# Reading a minibinder's interface with DinB

A lone tryptophan sits beside two glycines in a helix of the target, the damage-inducible protein DinB from Pseudomonadota. Nearby loops and strands complete the site with a mixture of hydrophobic and charged side chains.

Target: MDDTAFLENYRFLARYNRWCNQRLYDSCEQLSDEERKRDRGAFFGSIHRTLNHLVLGDQGWLRRFRQCAHDHRTDIASLDESVLELPATYTLDQVLYEDWAALRAKRAQLDAAIEVWLGDLPAGATQWTMRYHNLKGMAREHPAWQAMTHFFNHQTHHRGQVTTLLMQAGVDPGVTDAIALV

Starting 73-residue minibinder: VTPEDLDALMAKIMAEMTPEMERALFRANAKNAEQTEAAVRPFLSPETFEDVKRVFSDPEMGFRLFAFLNYDL

All structures and outcomes here are computed, and none is measured in the laboratory. Each mutant is built from, and compared with, the best design so far, called the incumbent.

## 1. M14R

Problem: The starting binder has no reliably modelled placement, so its M14 has no known partners. What does M14R, in helix 1, do?

Solution: The swap is predicted to be beneficial and is kept. R14 hydrogen-bonds to the backbone of target L135 and rests against K136. Arginine offers hydrogen-bond donors that methionine lacks, which probably helps anchor this loop.

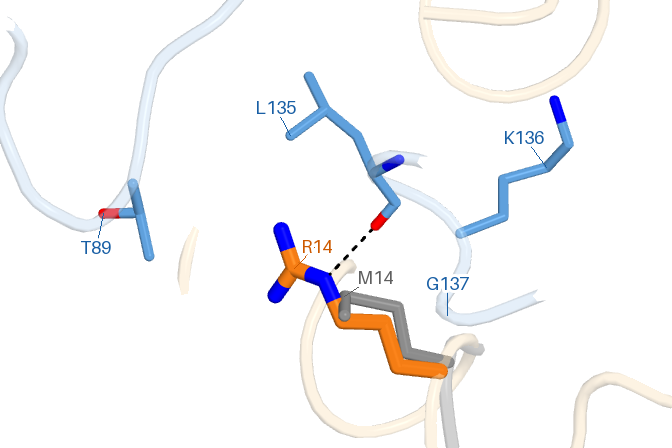
M14R near target L135 and K136, with the old side chain gray, the new one orange and target residues blue. Dashes in these pictures mark polar contacts in a single prediction; a bond that most other predictions lack is treated as absent in the text.

## 2. R14Y + L69K

Problem: Binder R14 holds target L135 and K136, while L69 in helix 5 grazes K136. How does R14Y + L69K fare?

Solution: The pair is predicted to be strongly deleterious, leaving no dependable placement. Losing arginine's hydrogen bond or bringing lysine near target K136 could each be responsible.

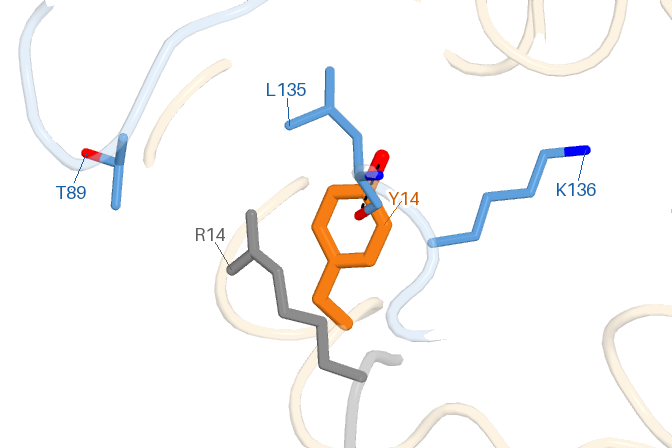
R14Y beside target T89, L135 and K136.

## 3. E22R

Problem: E22, in binder helix 2, hydrogen-bonds to target N134 and touches K136 and M138. What follows from reversing its charge with E22R?

Solution: A strongly deleterious effect is predicted, and the binder's position becomes uncertain. With target K136 and R140 nearby, this patch plausibly repels a positive side chain.

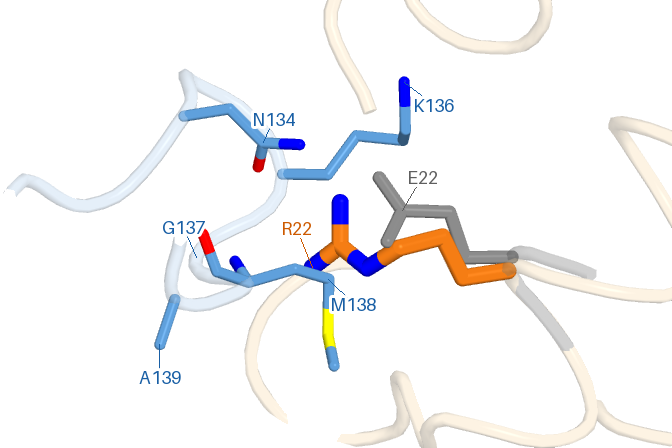
E22R overlaid on the incumbent's pose, near target N134, K136 and M138.

## 4. D7Q + R64K

Problem: Binder D7, in helix 1, has no steady partner. Binder R64, in helix 5, touches target T91 and forms a salt bridge with D93. What about D7Q + R64K?

Solution: This mutant is predicted to be beneficial and becomes the incumbent. Q7 brushes target T89 and T91, while K64 keeps the salt bridge and adds a hydrogen bond to T91. Binder E22 gains a salt bridge to target R140, though F68 loses a backbone hydrogen bond to target K136. This comparison cannot apportion credit between the swaps.

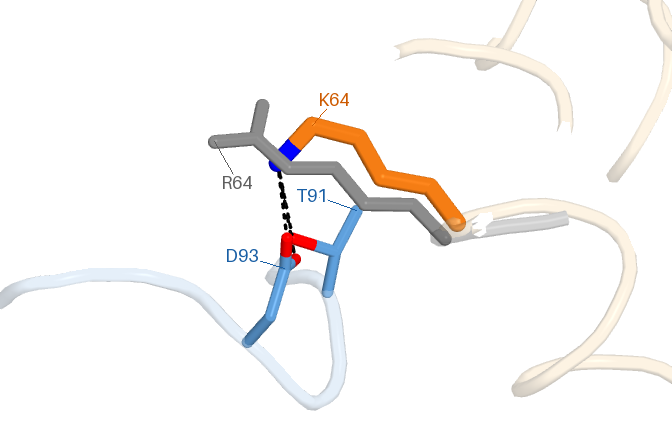
R64K beside target T91 and D93.

## 5. Y71L

Problem: Y71, in the binder's terminal loop, lies against target F43 and L92, and its backbone bonds to K136. How does Y71L compare?

Solution: Leucine is predicted to be beneficial and carries forward. It preserves those contacts, while binder F66 and L73 now reach target F43 and W61, respectively. A smaller, nonpolar side chain may let its neighbours settle closer.

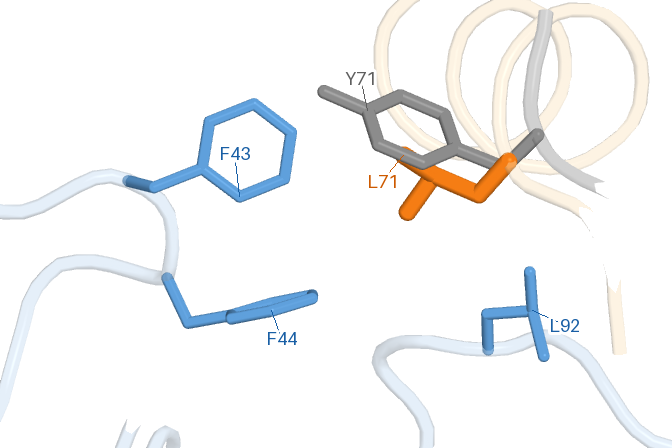
Y71L among target F43, F44 and L92.

## 6. K64R

Problem: Binder K64 hydrogen-bonds to target T91 and pairs with D93. Does K64R, which conserves the charge, matter?

Solution: It is predicted to be strongly deleterious. The salt bridge survives, but the T91 hydrogen bond disappears. This isolates lysine's contribution and suggests that the shape of the charged tip matters here.

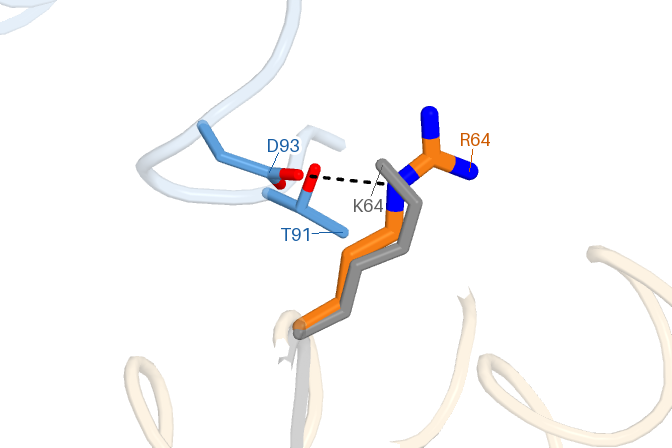
K64R beside target T91 and D93.

## 7. P19I + L73W

Problem: Binder P19, in helix 2, touches target M138. The terminal L73 nestles against target W61, L92 and L135. What does P19I + L73W bring?

Solution: The prediction is deleterious, so the incumbent stays. I19 still meets target M138, while W73 trades W61 for H53, G57 and H154. The bulky ring may fit poorly, or losing proline may alter the start of helix 2.

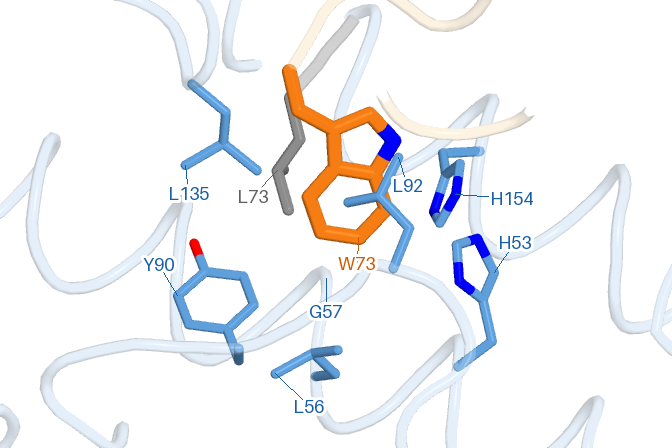
L73W among target H53, G57, L92, L135 and H154.

## 8. F68I

Problem: F68, in binder helix 5, leans on target L135 and K136. What happens with F68I?

Solution: Isoleucine is predicted to be strongly deleterious. It touches only L135, and despite new contacts elsewhere, binder F66 and L71 lose hold of target F43 and L92, respectively. The flat ring probably supports the surrounding packing.

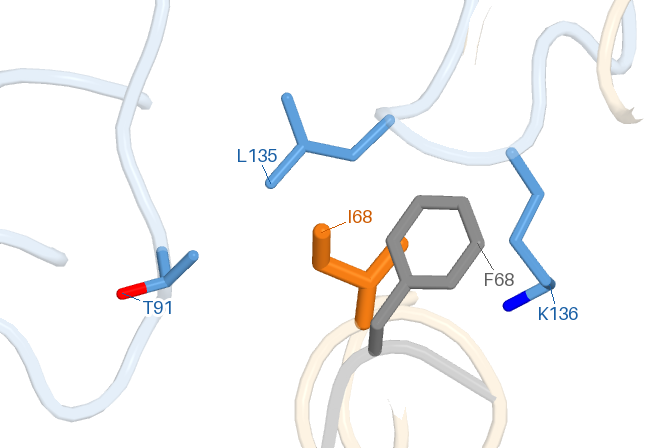
F68I near target T91, L135 and K136.

## 9. L69M + L73M

Problem: Binder L69 skims target K136, and L73 contacts target W61, L92 and L135. How does L69M + L73M fare?

Solution: Together the swaps are predicted to be beneficial, and both stay. The M69 backbone hydrogen-bonds to target K136, and M73 adds G57 and G60 to leucine's partners. Flexible methionine may fill the space these glycines leave, although neither swap is tested alone.

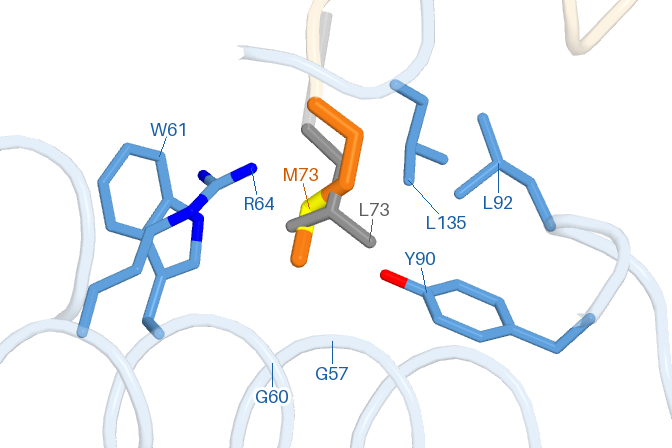
L73M among target G57, G60, W61, L92 and L135.

## 10. F68Q

Problem: Binder F68 still rests on target L135 and K136. What does the polar swap F68Q do?

Solution: The predicted effect is strongly deleterious. Q68 only grazes target L92, L135 and K136, and the hydrogen bonds from binder R14 and M69 vanish. Like isoleucine, glutamine seems unable to replace the ring's broad surface.

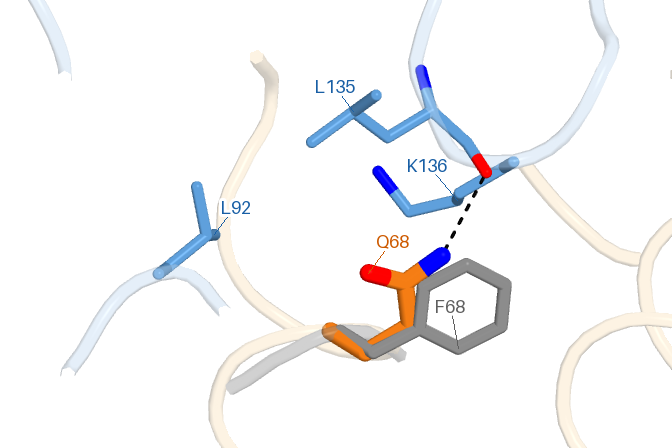
F68Q near target L92, L135 and K136.

## 11. F68I + L71M

Problem: Binder F68 covers target L135 and K136, while L71 meets target F43 and L92. What comes of F68I + L71M?

Solution: This mutant is predicted to be deleterious. M71 additionally reaches target F44, but I68 makes only glancing contact, and binder positions 69 and 71 lose their backbone bonds to target K136. Given mutant 8, the missing ring is the likelier cause.

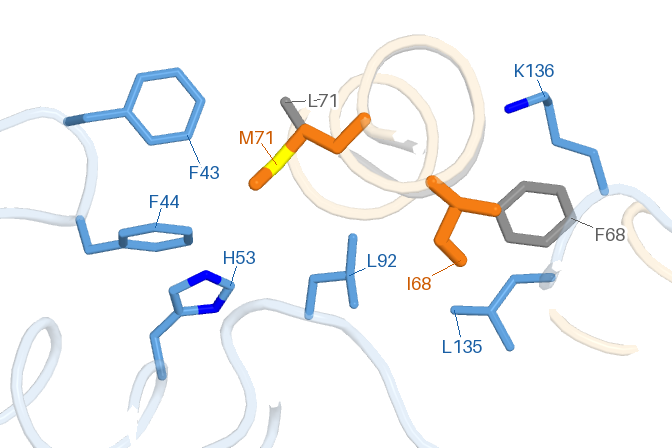
F68I and L71M near target F43, F44, L92, L135 and K136.

## 12. F63R

Problem: F63, in binder helix 5, sits against target F43, F44 and D93. How is F63R received?

Solution: Arginine is predicted to be strongly deleterious. It gives up the aromatic packing and lands near target R49, where the two positive charges probably repel. Binder F66 and F68 also lose contacts.

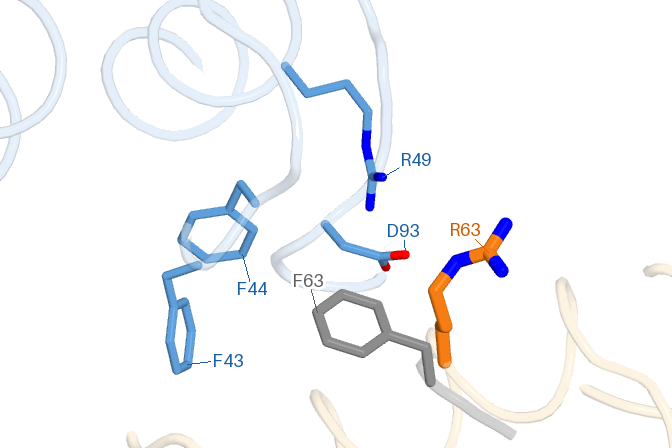
F63R among target F43, F44, R49 and D93.

## 13. L6Y + M73V

Problem: Binder L6, in helix 1, brushes target T91, and M73 spans target G57, G60, W61, L92 and L135. What about L6Y + M73V?

Solution: A deleterious result is predicted. Y6 sits more fully against target T91, but V73 loses both glycines, W61 and its backbone bond to target R64. Valine looks too short, though Y6 may share responsibility.

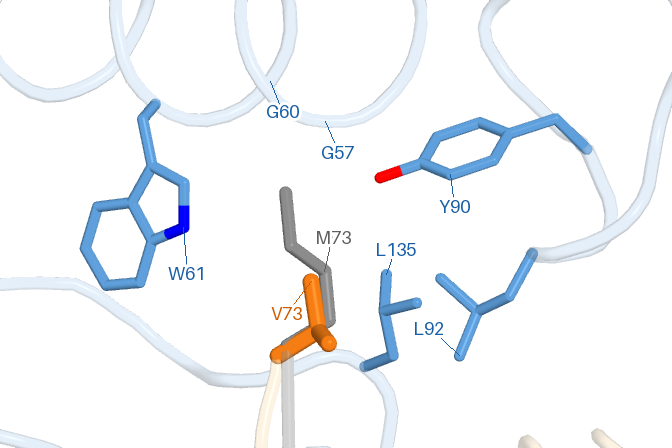
M73V near target G57, G60, W61, L92 and L135.

## 14. L71Y

Problem: Binder L71 touches target F43 and L92. With methionines now at 69 and 73, what does L71Y do?

Solution: Restoring tyrosine is predicted to be strongly deleterious. Its own contacts match leucine's, but binder F66 leaves target F43, and M73 leaves target G57 and G60. As mutant 5 suggests, the larger ring may displace its neighbours.

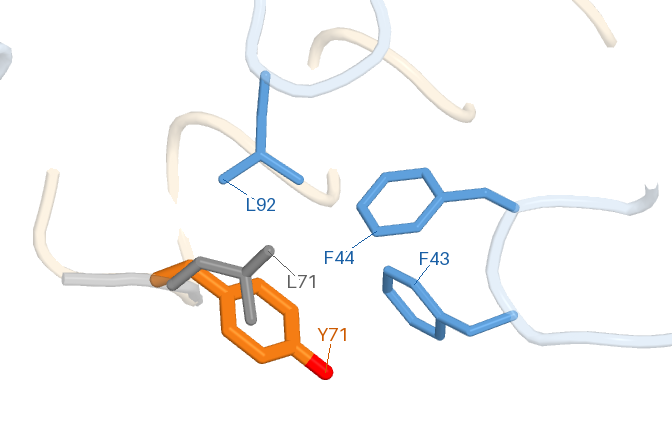
L71Y among target F43, F44 and L92.

## 15. R14A + F63Y

Problem: Binder R14 bonds to the backbone of target L135, and F63 contacts target F43, F44 and D93. How does R14A + F63Y compare?

Solution: The combination is predicted to be strongly deleterious. A14 touches target K136 but loses the L135 bond. Y63 exchanges packing against both phenylalanines for a hydrogen bond to the target F43 backbone. Either loss could explain the result.

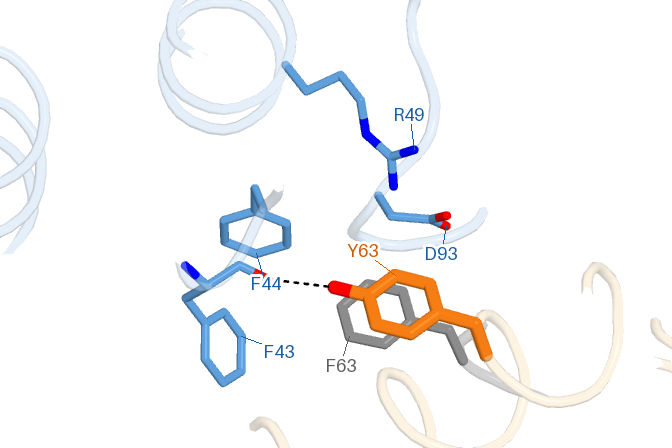
F63Y among target F43, F44, R49 and D93.

## 16. R14W + K64Y

Problem: Binder R14 engages target L135 and K136. K64 touches target T91, now without a hydrogen bond, and pairs with D93. What does R14W + K64Y do?

Solution: It is predicted to be strongly deleterious, with no trustworthy placement. Removing arginine's backbone bond, lysine's salt bridge or both is a plausible cause.

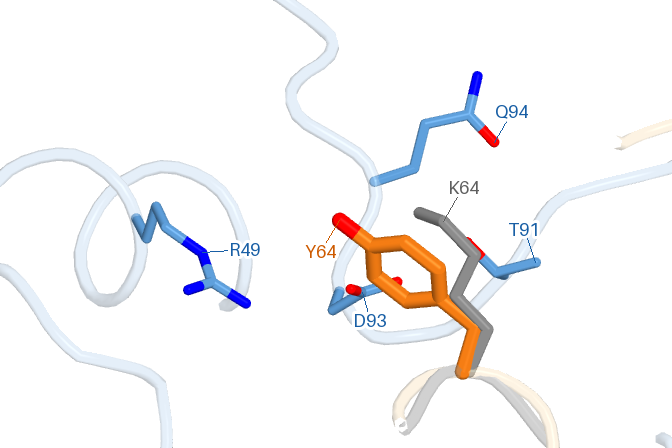
K64Y overlaid on the incumbent's pose, near target T91 and D93.

## What this target wants

The best design is mutant 9, carrying D7Q + M14R + R64K + L69M + Y71L + L73M. Together these swaps are predicted to be strongly beneficial relative to the start, and the interface is modelled with confidence.

Final sequence: VTPEDLQALMAKIRAEMTPEMERALFRANAKNAEQTEAAVRPFLSPETFEDVKRVFSDPEMGFKLFAFMNLDM

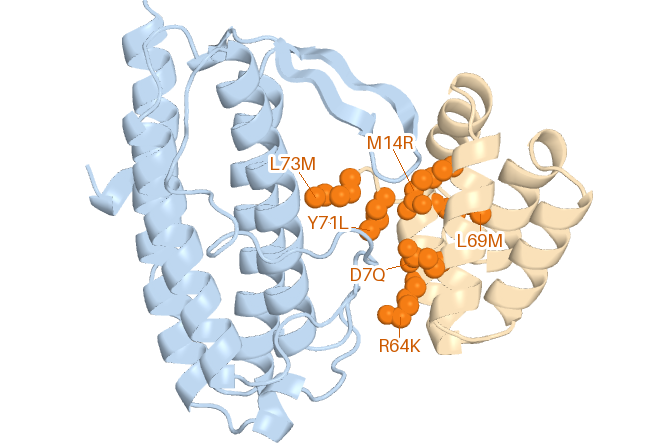
The final complex, with the target pale blue, the binder pale orange and side chains that differ from the start as orange spheres.

The predictions favor three charged anchors on the binder: arginine at 14 for the backbone of target L135, glutamate at 22 for target N134 and R140, and lysine at 64 for target D93.

They also favor closely fitted hydrophobic side chains: phenylalanine at 63 against target F43 and F44, phenylalanine at 68 against target L135 and K136, and leucine at 71 against target F43 and L92. Methionine at 73 appears to suit the glycines beside target W61, though its support comes only from paired swaps.

The predictions argue against positive charge at binder positions 22 and 63, arginine at 64, removing the ring at 68 and tyrosine at 71. Less certainly, they disfavor very bulky or short side chains at 73.